What a designed minibinder needs to hold an acyl carrier protein

The target is the acyl carrier protein from Amycolatopsis, and the binder is a designed minibinder of 93 residues.

Target sequence: MPSSHPAPAAEEIFDLLTEIGLDAETLAEADSSTRLRADLALSSVETTDLQLELTARFGLAVNLWDTEDYTLGQLAELAGAAVSR

Starting binder sequence: MDRLFRKLMRILDENGVSNSVREDIEAFYNYVIRRAERRGIRSEDYMEQLFILFVQAFIDRISQHDGENRDAYRLIREALEEYEREIERRRHQ

A model of the two together, with the target as the first chain:
């Protein structure tokens, strides 16, 4: 069930990445399949910041230090589901 | 915030904790300053609270896999909690 509905959560995640410090060129090339570690190469500090913000804004309890390398689309879906609950 | 940072560094040094932990906490300190600057926020309370939050999350994560430095991590948690109470007292004067 792909959806154009996740735009608000996805936009907010892109805003978070900007606040964290990722440059505009990197973000302009990112899409829902972009991976946090393999594609964005987030540092330990950036990953911590992102995890704390996902919890604060969406109530999302995801472990970004897990073996799974999450995509931005996965985070947007998880964030949308968490808020809807 | 500089006083808390120096206390954390002293705890790490006195307990022989690896240099990588020191470097990570140092990175959090610098990152908080840069993030506040990017957002145009000048509040020292904001920076102090964010730094405490980052170090708490970091220590909680690494302590799960490093029992050898358990005493150092406990001292760090206590220092963070004490500093939070100090901030609250200053705001309440």
């Amino acid at each position: 069930m792909p959806s154009s509905h996740p735009a608000p959560a996805a936009e907010e995640i892109f805003d978070l990445l900007t606040e964290i410090g990722l440059d505009a060129e990197t973000l302009a090339e990112a899409d829902s399949s972009t991976r946090l570690r393999a594609d964005l190469a987030l540092s330990s500090v950036e990953t911590t910041d992102l995890q704390l913000e996902l919890t604060a804004r969406f109530g999302l309890a995801v472990n970004l230090w897990d073996t799974e390398d999450y995509t931005l689309g996965q985070l947007a879906e998880l964030a949308g589901a968490a808020v809807s609950r | 915030m500089d006083r808390l940072f120096r206390k954390l560094m002293r705890i790490l040094d006195e307990n022989g904790v690896s240099n990588s932990v020191r470097e990570d906490i140092e990175a959090f300190y610098n990152y908080v300053i840069r993030r506040a600057e990017r957002r145009g926020i000048r509040s020292e309370d904001y920076m102090e609270q964010l730094f405490i939050l980052f170090v708490q999350a970091f220590i909680d994560r690494i302590s799960q896999h490093d029992g050898e430095n358990r005493d150092a991590y406990r001292l760090i948690r206590e220092a963070l909690e004490e500093y939070e109470r100090e901030i609250e007292r200053r705001r309440h004067q």

Every structure and every verdict on binding below comes from computer prediction, not from a laboratory measurement.

The first candidate carried the mutation Asp71Arg, in helix 4 of the binder. It yielded a binder that, compared to the running best (here still the starting design), was predicted to grip the target about as firmly. The running best stayed as it was. Neither version had a pose settled enough to say what residue 71 touched. Swapping a negative side chain for a positive one is a drastic change in chemistry, so the flat result may mean that this position lies away from the contact surface.

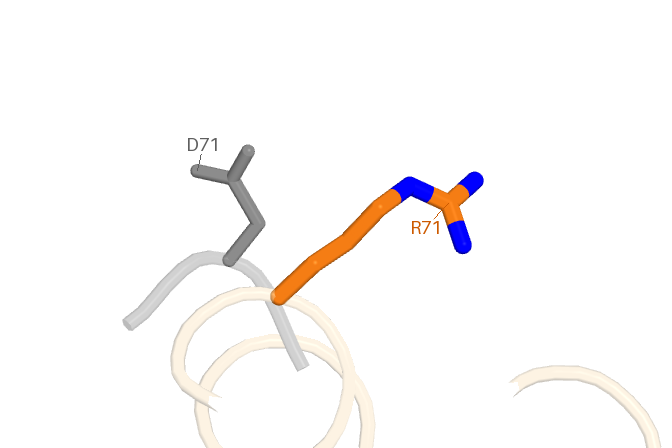
Close-up of Asp71Arg, with the old side chain in gray and the new one in orange; no target residue (these are drawn in blue) is close enough to appear. In every panel, a dashed line is a polar contact in that particular model; the text goes by what most predictions agree on, which may be fewer bonds.

Next came Leu53Ile, in helix 3 of the binder. It would seem from the prediction that this mutation left affinity for the target about where it was, and the starting design was kept. In the new model, Ile53 rested against the target's Leu52. The old pose was too uncertain to show whether Leu53 had done the same. Both side chains are greasy and equal in size, which probably explains why so little changed.

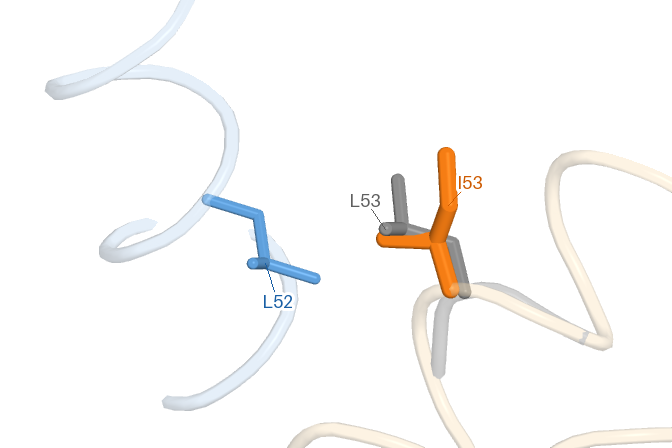
Close-up of Leu53Ile, with the target's Leu52 drawn.

The third candidate was Arg35Tyr, in helix 2. If this mutation were made, binding to the target would probably be compromised, according to the prediction, so it was not carried forward. No reliable contacts could be read before or after. What is certain is that tyrosine lacks arginine's positive charge, and this target is rich in acidic residues, so the lost charge is a reasonable suspect.

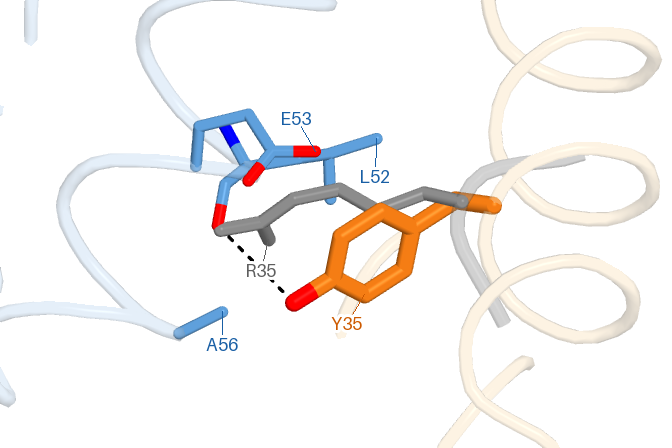
Close-up of Arg35Tyr, the old binder laid onto the new pose, with the target's Leu52, Glu53 and Ala56 drawn.

Tyr31Asp, also in helix 2, was tried on the same starting design. It yielded a binder that, compared to the running best, was predicted to grip the target less firmly, and it was dropped. The contacts were again too unsettled to explain the result. The mutation exchanged a large aromatic side chain for a small, negatively charged one, so a loss of surface for packing is one plausible cause.

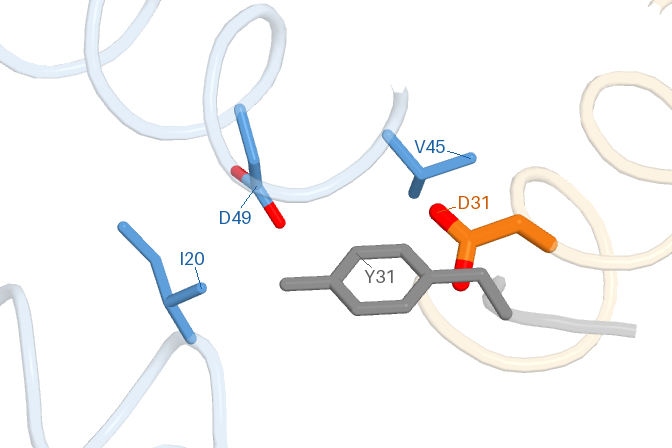
Close-up of Tyr31Asp, with the target's Ile20, Val45 and Asp49 drawn.

Then Arg39Pro placed a proline within helix 2. It would seem from the prediction that this mutation left affinity for the target lower, and the starting design remained the running best. There was no trustworthy contact at residue 39 in either model. Proline fits poorly inside a helix, so the harm may have come from disturbing the helix rather than from losing the arginine.

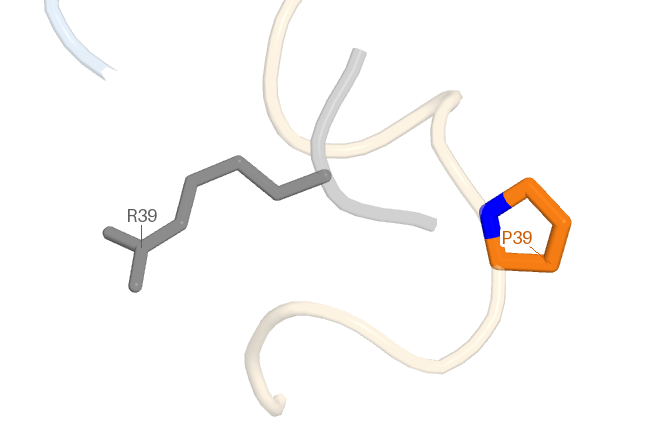
Close-up of Arg39Pro, the old binder laid onto the new pose; no target residue is close enough to be drawn.

The next candidate, Phe54His, altered helix 3. If it were made, binding to the target would probably be compromised, the prediction said, and the mutation was set aside. No firm contacts were available for comparison. Histidine is also a ring, but a more polar one than phenylalanine, which hints that this position prefers a greasy side chain.

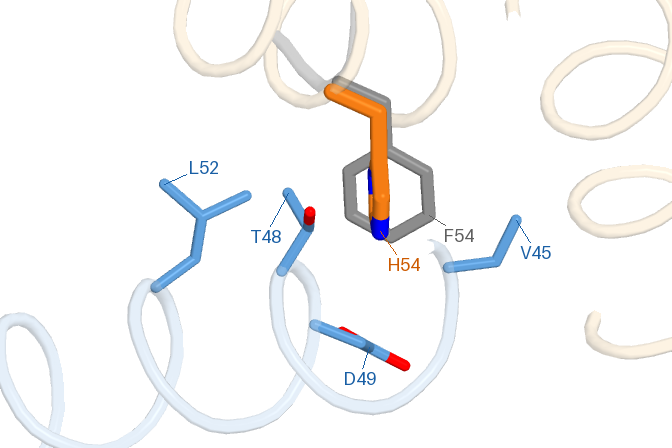
Close-up of Phe54His, with the target's Val45, Thr48, Asp49 and Leu52 drawn.

Asp24Glu, in helix 2, was a subtle mutation: the same negative charge on a side chain one carbon longer. It yielded a binder that, compared to the running best, was predicted to grip the target far more firmly, and it became the new running best. Glu24 now made light contact with the target's Ser44 and Val45, whereas Asp24 had no dependable pose to compare. The extra reach may help, but such slight contacts do not account for so large a gain.

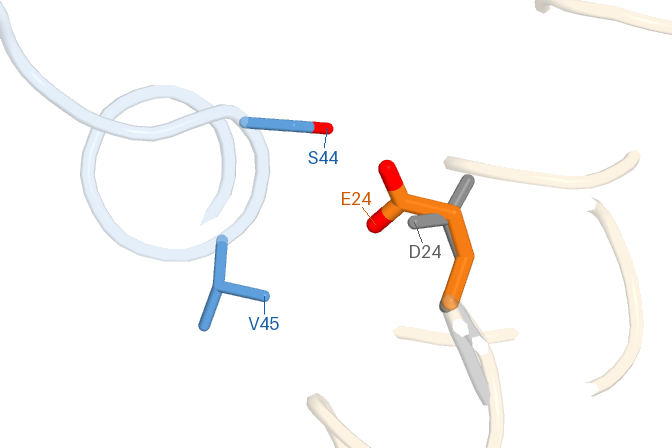
Close-up of Asp24Glu, with the target's Ser44 and Val45 drawn.

With Glu24 in place, the next candidate added Phe54Leu in helix 3. It would seem from the prediction that this mutation left affinity for the target higher, and it was carried forward as well. Phe54 had packed against the target's Asp49 and Leu52; Leu54 kept both and added Thr48. Nearby, the binder's Arg38 gained packing against Gly21, while Tyr31 exchanged a hydrogen bond to the backbone of Ile20 for packing against that residue. Arg35 lost its packing against Asp49. A smaller, still greasy side chain probably fits this patch better than the bulky ring.

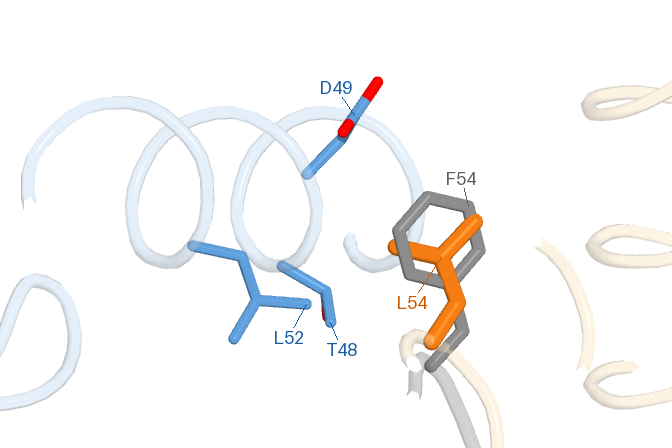
Close-up of Phe54Leu, with the target's Thr48, Asp49 and Leu52 drawn.

Arg61Gln, further along helix 3, was tried on this improved design. If the mutation were made, binding to the target would probably be badly compromised, the prediction said, so Arg61 was kept. Both Arg61 and Gln61 packed against the target's Trp65, so that contact does not explain the drop. Elsewhere, the binder's Arg38 lost its packing against Gly21. The loss of positive charge beside an acidic target may also have mattered.

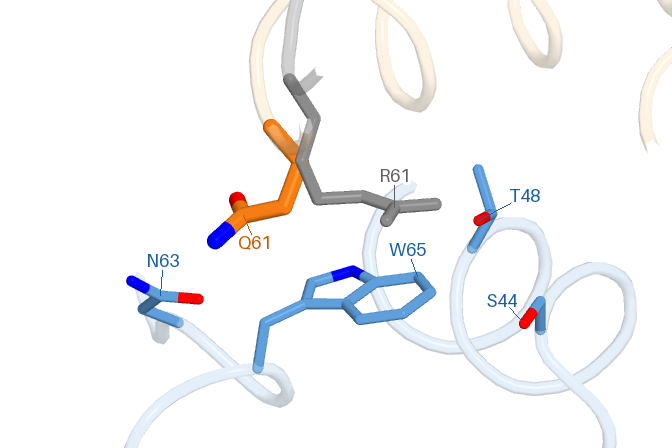
Close-up of Arg61Gln, with the target's Ser44, Thr48, Asn63 and Trp65 drawn.

Arg35His returned to a position already tested in helix 2. It yielded a binder that, compared to the running best, was predicted to grip the target less firmly, and it was rejected. Arg35 had formed salt bridges with the target's Glu19, Asp49 and Glu53, despite sitting near the like charge of Arg57. His35 merely packed against Glu19, and the binder's Ala57 lost its contact with Leu52. The missing salt bridges are the likeliest reason, and they would suit the earlier result with tyrosine too.

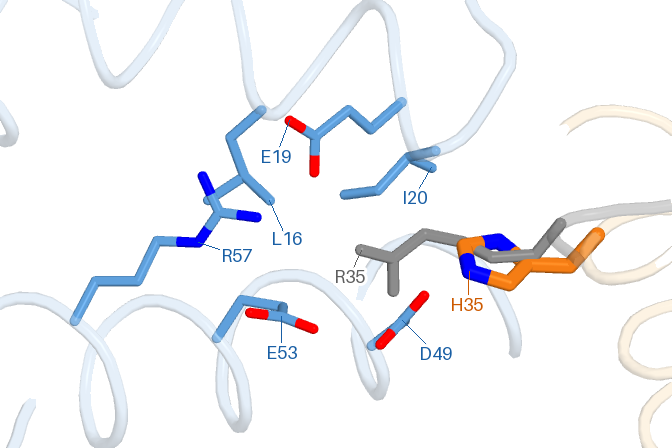
Close-up of Arg35His, with the target's Leu16, Glu19, Ile20, Asp49, Glu53 and Arg57 drawn.

Ala27Met put a much larger side chain on helix 2. It would seem from the prediction that this mutation left affinity for the target far lower, and Ala27 stayed. Either residue only grazed the target's Val45, so the added bulk bought no real contact. Meanwhile the neighboring Phe28 lost its packing against Thr48. Crowding by the longer side chain is a plausible cause.

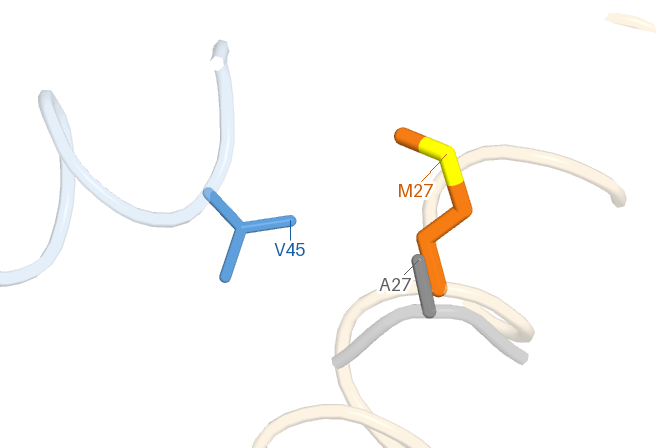
Close-up of Ala27Met, with the target's Val45 drawn.

The next candidate, Arg38Gln, was also in helix 2. If it were made, binding to the target would probably be compromised, by the same kind of prediction, and the running best was unchanged. Arg38 had hydrogen-bonded to the backbone of the target's Glu19 and Ile20 while packing against Gly21. Gln38 kept only a faint touch on Gly21. Losing those hydrogen bonds probably cost the design.

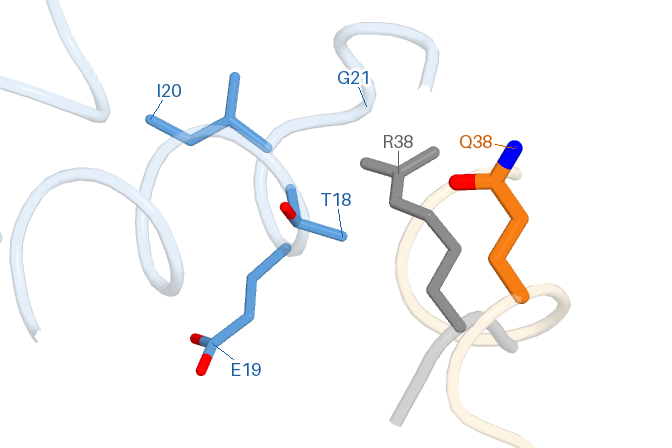
Close-up of Arg38Gln, with the target's Thr18, Glu19, Ile20 and Gly21 drawn.

Arg61Leu tested a greasy side chain where glutamine had been tried. It yielded a binder that, compared to the running best, was predicted to grip the target less firmly, so Arg61 stayed again. Leu61 still packed against Trp65 and even added Gln51, so the listed contacts do not explain the loss. Like glutamine, though, leucine carries no positive charge, which keeps that explanation open.

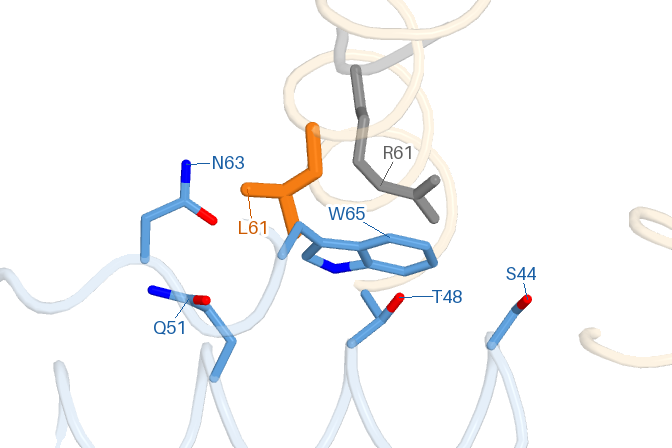
Close-up of Arg61Leu, with the target's Ser44, Thr48, Gln51, Asn63 and Trp65 drawn.

Arg38Lys kept the positive charge at position 38 but changed the group carrying it. It would seem from the prediction that this mutation left affinity for the target lower, and it was not adopted. Lys38 still packed against Gly21, but the hydrogen bonds to the backbone of Glu19 and Ile20 were gone. Charge alone, it appears, could not replace them.

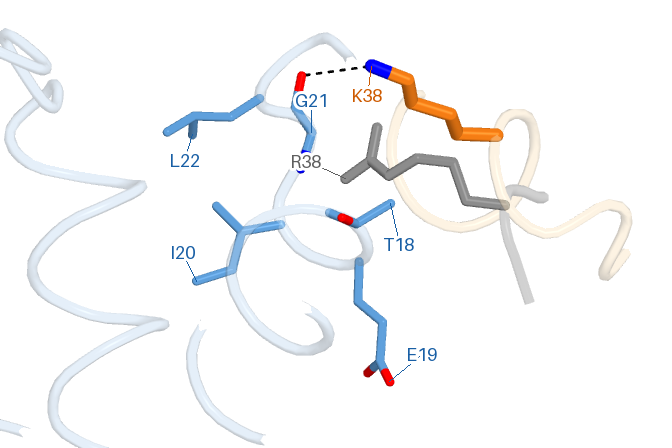
Close-up of Arg38Lys, with the target's Thr18, Glu19, Ile20, Gly21 and Leu22 drawn.

Glu24Tyr then replaced the acid at position 24 with a large aromatic residue. If it were made, binding to the target would probably be compromised, the prediction said, and Glu24 was retained. Tyr24 packed more fully against Ser44 but lost the light touch on Val45. The fuller contact did not pay, perhaps because the negative charge was useful here.

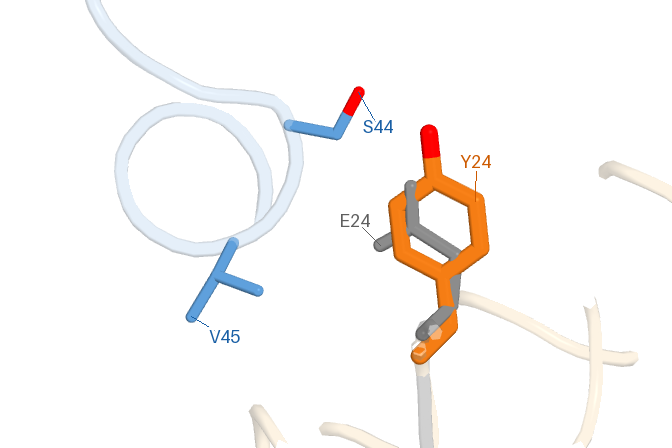
Close-up of Glu24Tyr, with the target's Ser44 and Val45 drawn.

Arg39Ala revisited the position where proline had been tried. It yielded a binder that, compared to the running best, was predicted to grip the target more firmly, and it became the new running best. Arg39 had sat close to the target's Arg57, a like charge. Ala39 made no lasting contact at all, so the gain probably came from removing repulsion. Alanine also suits a helix, as proline does not.

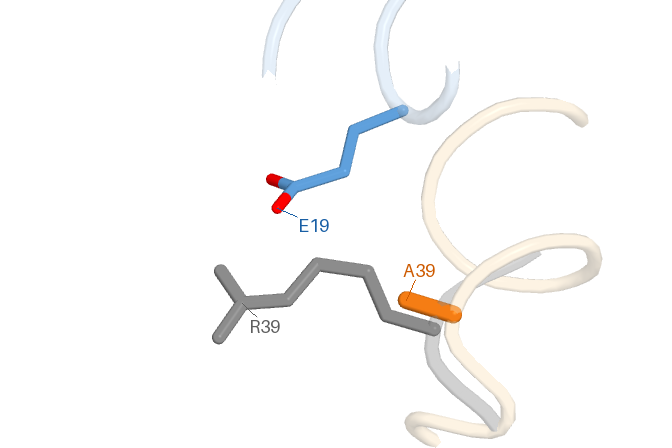
Close-up of Arg39Ala, with the target's Glu19 drawn.

The overall best design therefore combines Asp24Glu + Phe54Leu + Arg39Ala, and it is predicted to bind far better than the starting design.

Final binder sequence: MDRLFRKLMRILDENGVSNSVREEIEAFYNYVIRRAERAGIRSEDYMEQLFILLVQAFIDRISQHDGENRDAYRLIREALEEYEREIERRRHQ

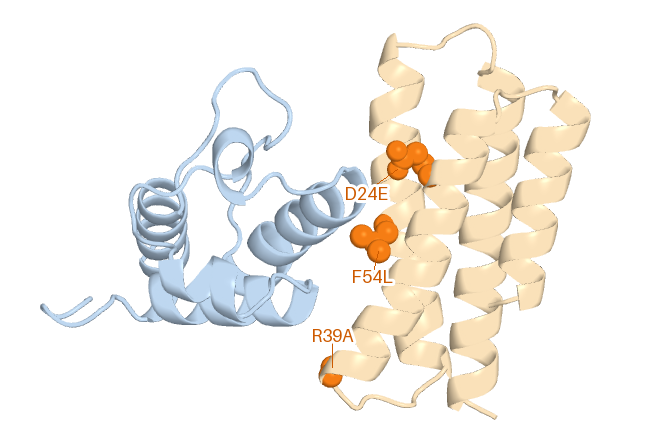
The whole final complex, with the target in pale blue, the binder in pale orange, and the side chains that differ from the start as orange spheres.

What this target wants, as far as the predictions go, is a binder that pairs positive charge with modest greasy packing. In helix 2, Arg35 is the charged anchor, forming salt bridges with the target's Glu19, Asp49 and Glu53; neither tyrosine nor histidine could stand in for it. Arg38 needs to stay arginine, since both glutamine and lysine lost its hydrogen bonds to the backbone of Glu19 and Ile20. Tyr31 packs against Ile20, Val45 and Asp49 and hydrogen-bonds to Asp49, and aspartate was a poor substitute.

In helix 3, position 54 favors a compact greasy side chain: leucine over phenylalanine, and phenylalanine over histidine. Arg61 packs against Trp65 and, in the final model, hydrogen-bonds to Ser44. Both uncharged replacements were predicted to be worse, though the reason is less certain. Phe28 and Ala57 also contribute packing, against Val45 and Thr48 and against Leu52 respectively, but neither was varied.

At the edges, the predictions favor restraint. Position 24 did best with glutamate, for reasons the contacts only partly show. Position 27 should stay small. Position 39 is better without a positive charge facing the target's Arg57, and without a proline. The things to avoid are giving up the arginines that meet the acidic surface, adding bulk where there is no room to use it, and placing positive charge where the target is already positive.